# Mutations in a minibinder against a DUF4279 protein

The target was a DUF4279 domain-containing protein from Burkholderiaceae, or possibly one domain of it. Its site lay mostly on strands and combined a hydrophobic patch with many arginines and lysines. Nothing was tested at the bench: all structures and binding outcomes are model predictions.

Target sequence: MGRLRKTMASIRIIGDDLHPDEITSLLRCTPTESQSKGDELVGKRDGRSRIAAFGRWSLKAPAQEPGNLDAQVAWLLTATTSDLDAWQSIAARYKVDLFCGLFMDQWNDGESISAASLLALGSRHIQLDLDIYGAAIGEPEGSSTISNVRL

Starting binder, 66 residues: MSEKYAMLKHFMHQEGVPLSQFDEAVKLMEEYEAEGVDFDNFDSIEETEAMKDLLDEVERIEAENR

Predicted starting complex, target first:
């Protein structure tokens, strides 16, 4: 099985009534990033503010290069509770997904997700979302390797 | 597309920033790079935090232009 050049994976929990401290308590895990709808978000660089349009709790696994979604699933599930009732209560109220970035190395490429990973995600009601990017082809002009290729 | 732009779009999708703001996000990424931020290694905590700050800035600019 070929491996993708890189994979990224994050658990995202989204909802208008989402309170990040509640999610943190239920999952026993501090998120990478979170917000409540209505929060004032003040920029560190420009000092300006905006109002958060929705609630979010997210946890980002370390990126994998080369790609390895099973390792990222294992990391995320180890970092969060194994209490399936907690996951069910969250999924009953909020959108829950595993947002995966898939970065291809070739024109045709692939990645595996094991049956164990799929079962663990499914038992927690986590939807799998795939965000797929093709290989970086057609480097900026100046490369002699691709000068004869019609694009 | 270059990996840098693919990664930018990925983070925009992840954070829920509309792709209609992609041109603005590209401009800001160039400003961050001019200020010394390096988006060539997306594994670092510093670059991940910088990307989050960038996308928050994109959304603030959009809110001001309404």
């Amino acid at each position: 099985m070929g491996r993708l050049r890189k994979t990224m994976a994050s658990i995202r929990i989204i909802g208008d009534d989402l309170h990040p401290d509640e999610i943190t308590s239920l999952l026993r895990c501090t998120p990478t990033e979170s917000q409540s709808k209505g929060d004032e978000l003040v920029g560190k660089r420009d000092g300006r503010s905006r109002i958060a349009a929705f609630g979010r709790w997210s946890l980002k696994a370390p990126a994998q290069e080369p790609g390895n979604l099973d390792a990222q699933v294992a990391w995320l599930l180890t970092a969060t509770t194994s209490d399936l009732d907690a996951w069910q209560s969250i999924a009953a109220r909020y959108k829950v997904d595993l947002f995966c970035g898939l970065f291809m190395d070739q024109w045709n490429d692939g990645e595996s997700i094991s049956a164990a990973s799929l079962l663990a995600l499914g038992s927690r009601h986590i939807q799998l979302d795939l965000d797929i990017y093709g290989a970086a082809i057609g480097e900026p002009e100046g490369s002699s390797t691709i000068s004869n290729v019609r694009l | 597309m270059s990996e840098k732009y693919a990664m930018l779009k990925h983070f925009m999708h992840q954070e829920g920033v509309p792709l209609s703001q992609f041109d603005e996000a590209v401009k800001l990424m160039e400003e961050y790079e001019a200020e010394g931020v390096d988006f060539d290694n997306f594994d670092s905590i510093e670059e991940t935090e910088a990307m989050k700050d960038l996308l928050d800035e994109v959304e603030r600019i959009e809110a001001e232009n309404r």

The binder's first helix lay across target Met8, Phe99, Phe103 and Tyr133, while its second and third helices reached the stretch from target Lys44 to Arg50. Every mutation was made in the binder, and each mutant was built on the running best and compared with it.

## Lysine 9 to proline, glutamate 57 to tyrosine

This double mutant scored below the starting design and was dropped. The model could not place it reliably, leaving its contacts unknown. Proline may have distorted helix 1 where Lys9 rested on target Tyr133, and tyrosine could not replace the salt bridge from Glu57, in helix 3, to target Arg45.

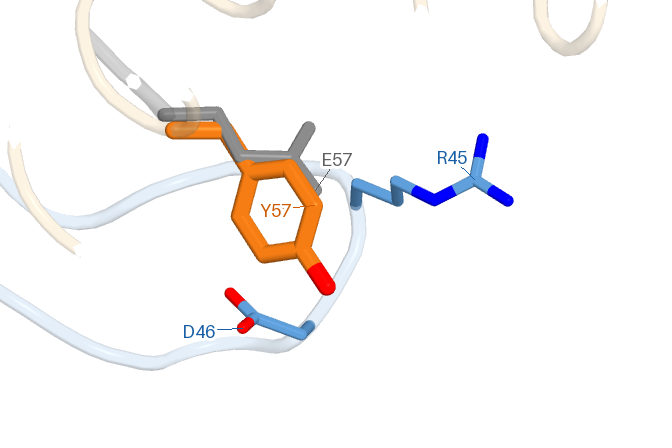
Glutamate 57 to tyrosine beside target Arg45 and Asp46, with the old side chain gray, the new one orange and target residues blue. Only one of the repeated predictions is pictured each time, with dashes for its possible hydrogen bonds; only those that persist from model to model count as bonds in the text.

## Alanine 6 to aspartate, histidine 13 to asparagine

These helix 1 mutations brought a predicted gain and became the running best. Asp6 lay against target Phe103 and Tyr133, as alanine had. The smaller Asn13 kept histidine's hydrogen bonds to target Asp131 and Tyr133 but lost a backbone hydrogen bond with target Arg12. Binder Phe11 and Asp43 also gained contacts with target Lys60. Neither mutation was tried alone, so the credit could not be divided.

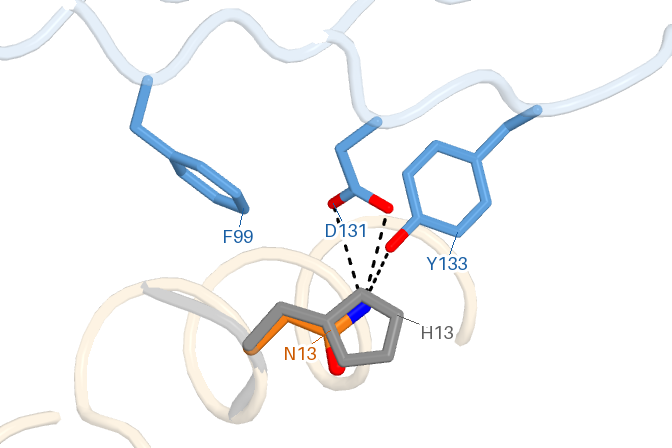
Histidine 13 to asparagine, with target Phe99, Asp131 and Tyr133.

## Lysine 9 to glutamine, glutamate 59 to tryptophan

Predicted affinity was about unchanged, and the pair was not kept. Gln9 still touched target Tyr133. In helix 3, Trp59 maintained the contact with target Arg50 and reached target Phe54, but losses elsewhere, including the salt bridge from binder Glu31 to target Arg45, may have offset that.

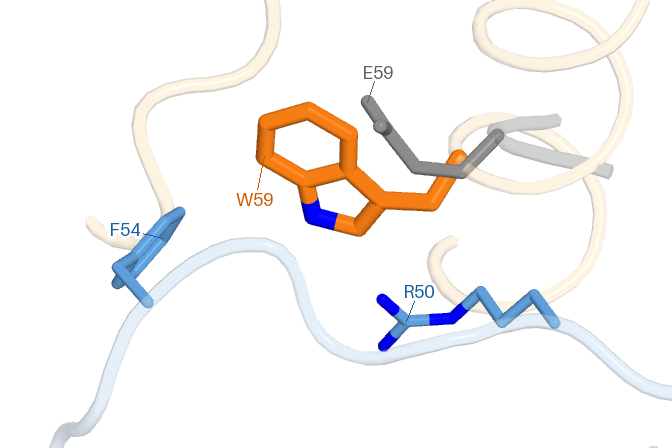
Glutamate 59 to tryptophan, with target Arg50 and Phe54.

## Tyrosine 32 to arginine

Arginine here scored level with the running best, which stayed. This helix 2 position still leaned on target Arg45, now with a like charge, and binder Glu31 lost its salt bridge to that residue. The contacts did not explain why this cost so little.

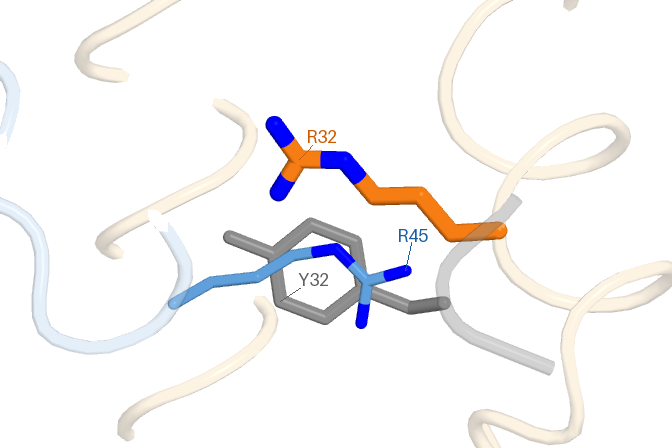
Tyrosine 32 to arginine, beside target Arg45.

## Aspartate 6 to tryptophan, aspartate 53 to glutamate

The mutant underperformed in silico and was discarded. Its placement was too uncertain to read contacts from. Tryptophan may have been too bulky where Asp6 met target Phe103 and Tyr133, whereas glutamate only lengthened the helix 3 acid beside target Lys44.

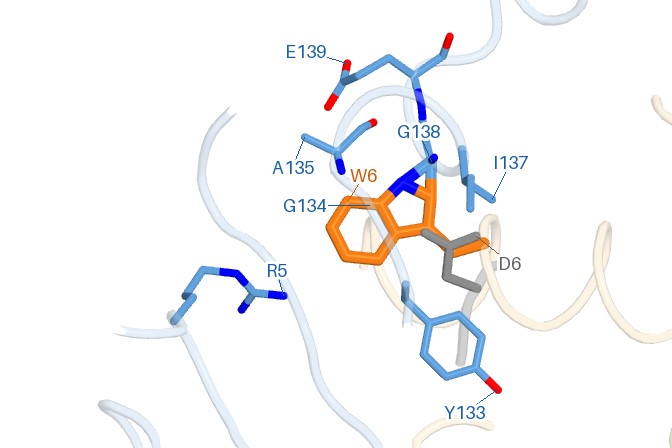
Aspartate 6 to tryptophan, with target Arg5, Tyr133 and nearby residues through Glu139.

## Glutamate 59 to glutamine

Removing this charge made no appreciable predicted difference, and Glu59 stayed. Both side chains rested against target Arg50, and the glutamate had no salt bridge to lose.

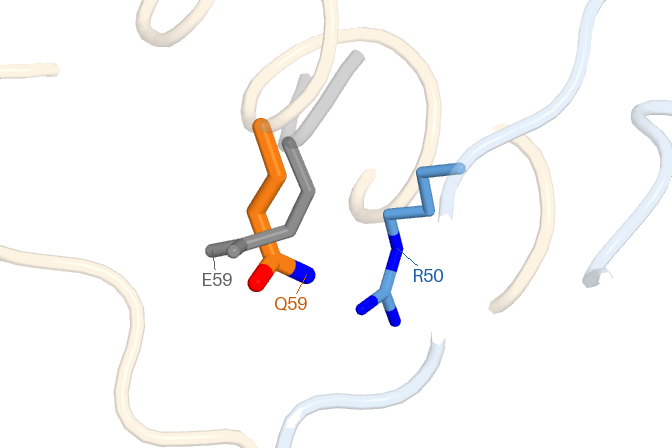
Glutamate 59 to glutamine, beside target Arg50.

## Glutamine 14 to leucine

Leucine scored about even with glutamine and was not adopted. At this helix 1 position it gave up hydrogen bonds with target Ser10 and Arg56, stayed against target Phe99 and added packing with target Arg12. Nonpolar contact may have roughly compensated for the polar losses.

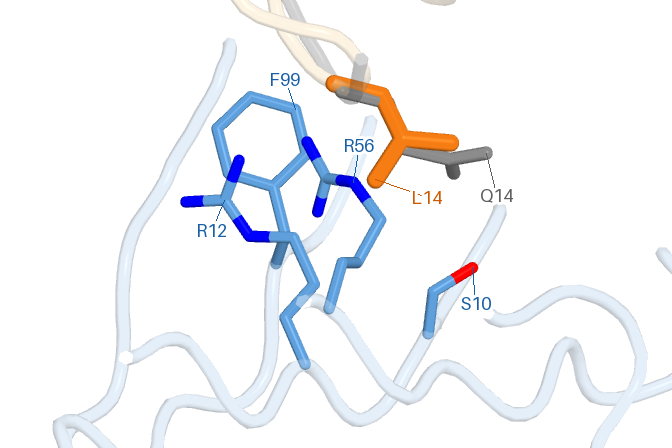
Glutamine 14 to leucine, with target Ser10, Arg12, Arg56 and Phe99.

## Aspartate 43 to glutamate

Lengthening this loop residue left predicted affinity much the same, so Asp43 remained. Aspartate had formed a salt bridge with target Lys60 and a hydrogen bond to the backbone of target Ala63. Glutamate lost both and approached the acidic target Glu65, suggesting that those bonds contributed little.

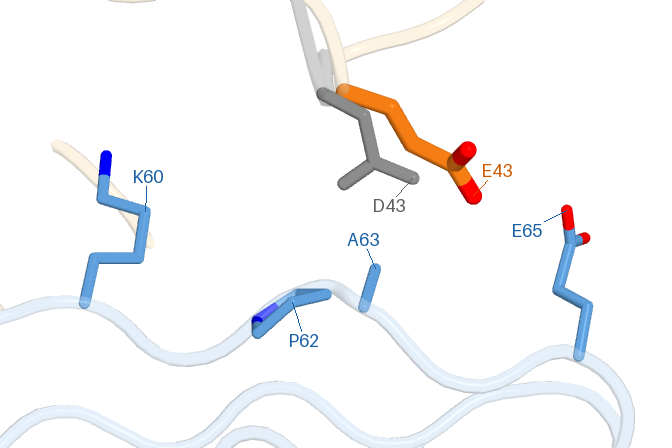
Aspartate 43 to glutamate, with target Lys60, Pro62, Ala63 and Glu65.

## Aspartate 53 to glutamate, glutamate 64 to arginine

These helix 3 mutations together were neutral in silico and were not carried forward. Glu53 added a hydrogen bond to the backbone of target Arg45, while Arg64 replaced a salt bridge to target Arg48 with a like-charge pairing. The effects may have cancelled. Glu53 being tolerated here pointed toward Trp6 as the earlier liability.

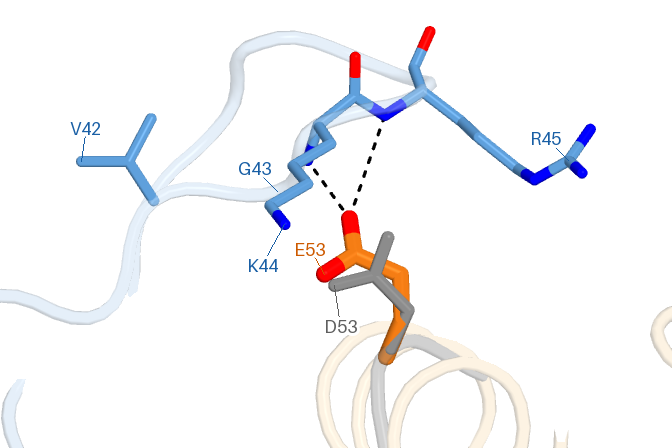
Aspartate 53 to glutamate, with target Val42, Gly43, Lys44 and Arg45.

## Leucine 28 to tyrosine

Tyrosine gave a predicted loss and was rejected. Both residues only grazed target Arg45 from helix 2. Binder Asp43 and Arg60 lost contacts farther away, so the larger ring may have shifted the binder's own packing.

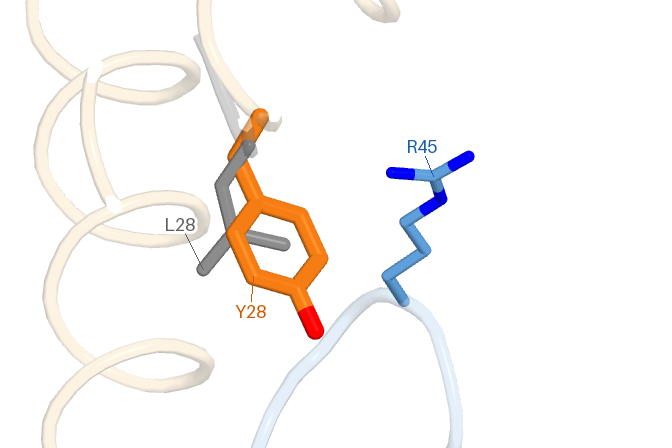
Leucine 28 to tyrosine, near target Arg45.

## Phenylalanine 42 to proline

With proline in this loop, the mutant outperformed the running best in silico and replaced it. Pro42 kept the backbone hydrogen bond with target Lys60 and newly nestled against target Met8. Target Lys60 also exchanged its contacts with binder Phe11 and Asp43 for a hydrogen bond with binder Thr48. Proline's compact ring may have stiffened the loop and seated it better.

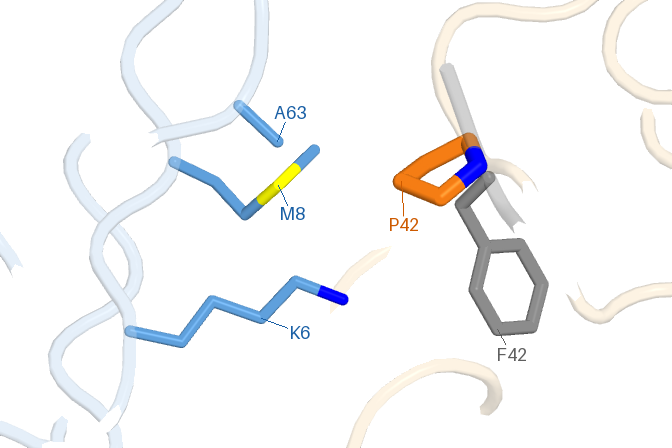
Phenylalanine 42 to proline, with target Lys6, Met8 and Ala63.

## Glutamine 14 to aspartate

Predicted affinity was higher with aspartate, and this mutant became the running best. Asp14 lost glutamine's hydrogen bond to target Ser10 but formed salt bridges with target Arg12 and Arg56, still touching target Phe99. Since leucine had made no difference here, the negative charge was the likely benefit.

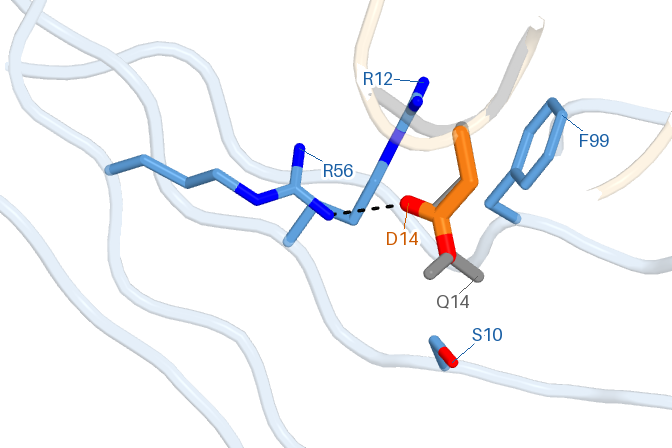
Glutamine 14 to aspartate, with target Ser10, Arg12, Arg56 and Phe99.

## Glutamate 3 to lysine

This charge reversal scored far below the running best and was dropped. Glu3, early in helix 1, had formed salt bridges with target Arg5 and Lys6. Lysine lost both and put a positive charge beside that arginine, probably turning attraction into repulsion.

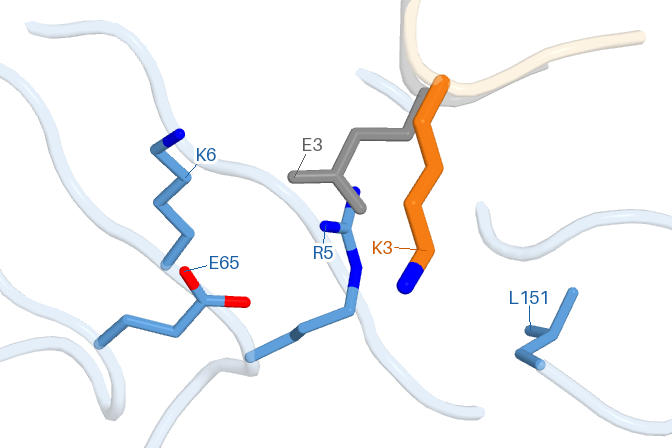
Glutamate 3 to lysine, with target Arg5, Lys6, Glu65 and Leu151.

## Methionine 1 to tyrosine, glutamate 15 to lysine

A large predicted loss ruled out this pair. Neither terminal residue made lasting contact with the target. In helix 1, Lys15 traded the salt bridge to target Arg56 for one to target Glu33, while staying near the arginine. That made it the likelier cause, though it was not tested alone.

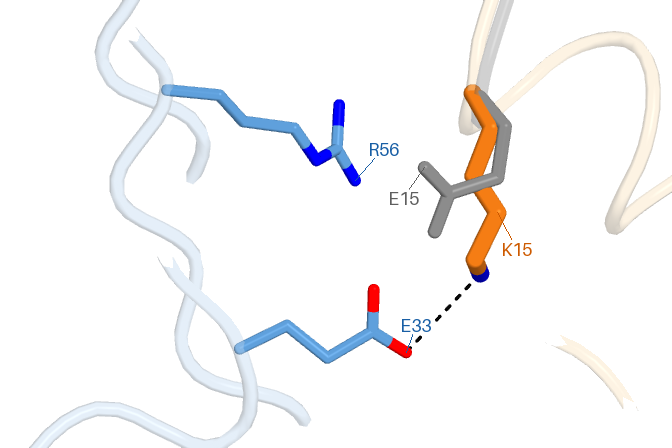
Glutamate 15 to lysine, with target Glu33 and Arg56.

## Glutamate 57 to arginine

Arginine lowered predicted affinity, so Glu57 was retained. The salt bridge to target Arg45 disappeared, as did the one from binder Glu31, and Arg57 only brushed target Asp46. As the earlier tyrosine mutant had hinted, an acid seemed to suit this position.

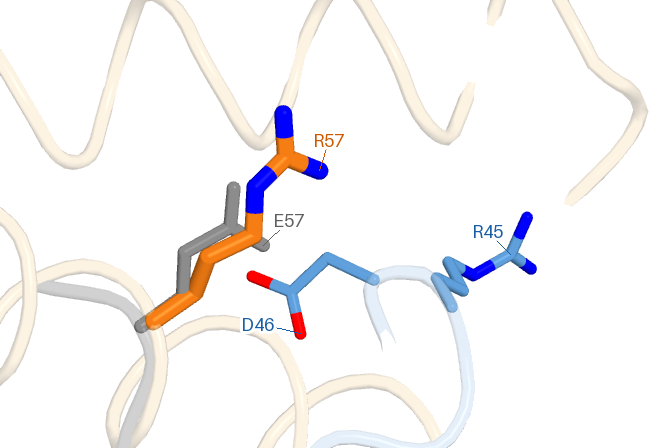
Glutamate 57 to arginine, with target Arg45 and Asp46.

## Methionine 1 to alanine, aspartate 56 to asparagine

The double mutant underperformed by a wide margin in silico and was set aside. Position 1 again had no stable target contact. In helix 3, Asn56 made a hydrogen bond to target Arg50 where aspartate had made a salt bridge. The missing charge probably mattered, but both mutants lacking Met1 fared poorly, so a role for that residue could not be excluded.

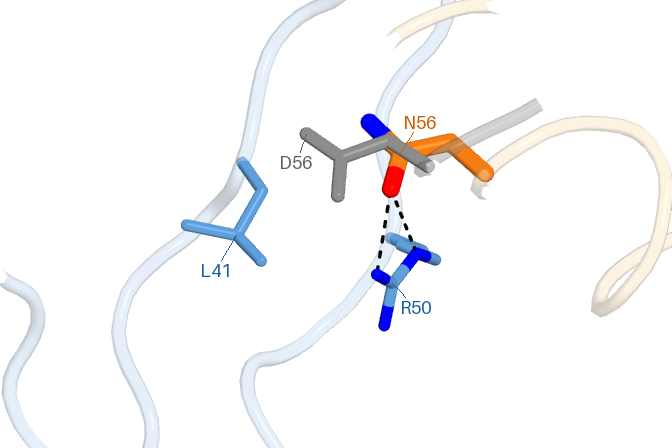
Aspartate 56 to asparagine, with target Leu41 and Arg50.

## Leucine 28 to methionine

Methionine scored below leucine and was not kept. Contact with target Arg45 remained marginal, and the interface offered no explanation. As with tyrosine, a poorer fit within the binder was possible.

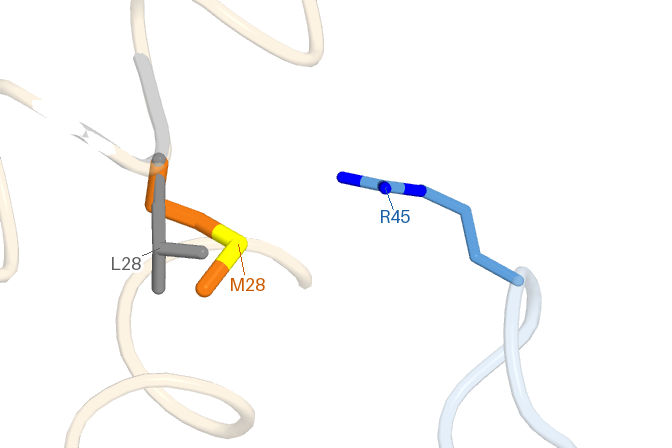
Leucine 28 to methionine, near target Arg45.

## Asparagine 13 to alanine, arginine 60 to tyrosine

Predicted affinity was far lower, and both mutations were discarded. Ala13 lost the hydrogen bonds to target Asp131 and Tyr133 and sat against target Met8, Phe103 and Tyr133, suggesting a shifted pose. In helix 3, Tyr60 lost the salt bridge to target Asp46 and the packing along target Arg48 to Arg50. Either mutation could have been responsible.

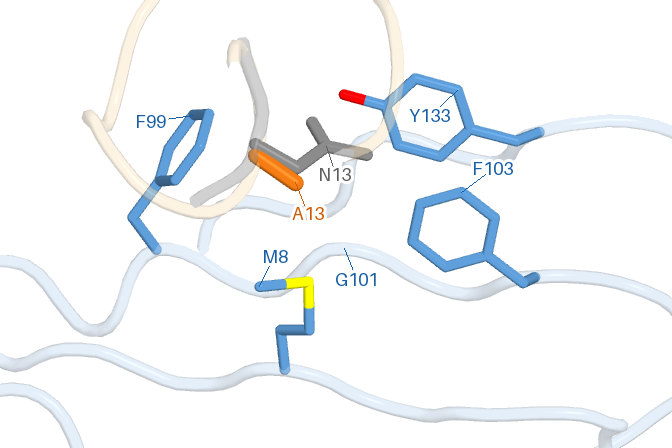
Asparagine 13 to alanine, with the old binder laid onto the new pose and target Met8, Phe99, Gly101, Phe103 and Tyr133 drawn.

## Serine 2 to alanine, asparagine 13 to tyrosine

This pair produced a large predicted loss and was rejected. Ala2 gave up only a faint contact with target Ala136. Tyr13 still touched target Phe99 and Asp131 but, like alanine, lost both hydrogen bonds, making it the more plausible cause.

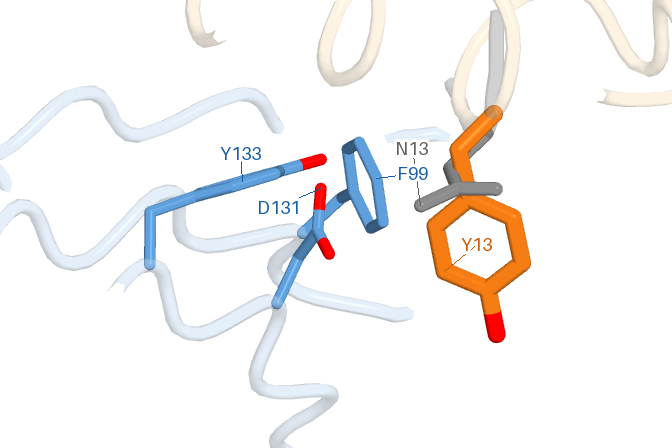
Asparagine 13 to tyrosine, with target Phe99, Asp131 and Tyr133.

## The final design

The best design overall carried alanine 6 to aspartate, histidine 13 to asparagine, glutamine 14 to aspartate and phenylalanine 42 to proline. It scored far above the start, with a confidently modelled interface.

Final sequence: MSEKYDMLKHFMNDEGVPLSQFDEAVKLMEEYEAEGVDFDNPDSIEETEAMKDLLDEVERIEAENR

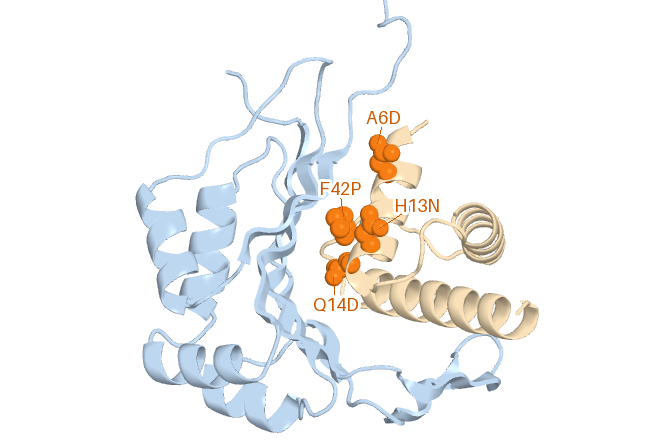
The final complex, with the target pale blue, the binder pale orange and side chains that differ from the start as orange spheres.

## What the predictions favored

Above all, the predictions favored binder acids facing the target's basic residues. Single mutations supported Glu3 against target Arg5 and Lys6, Asp14 against target Arg12 and Arg56, and Glu57 against target Arg45. Double mutants suggested the same for Glu15 against target Arg56 and Asp56 against target Arg50, and possibly a role for binder Arg60 against target Asp46.

On the hydrophobic patch, they favored a compact side chain at binder position 13 that could hydrogen-bond to target Asp131 and Tyr133, probably a small residue at 6, and proline at 42 against target Met8. Binder Met7, His10 and Phe11 also covered this patch but were never varied. Leucine was preferred at binder position 28, while 32, 43 and 59 tolerated the substitutions tried without benefit.

The changes to avoid were positive charges at binder positions 3 and 57 and replacements for Leu28. On the weaker evidence of double mutants, the predictions also disfavored lysine at 15, a neutral residue at 56, bulk at 6, proline at 9 and loss of the hydrogen bonds at 13.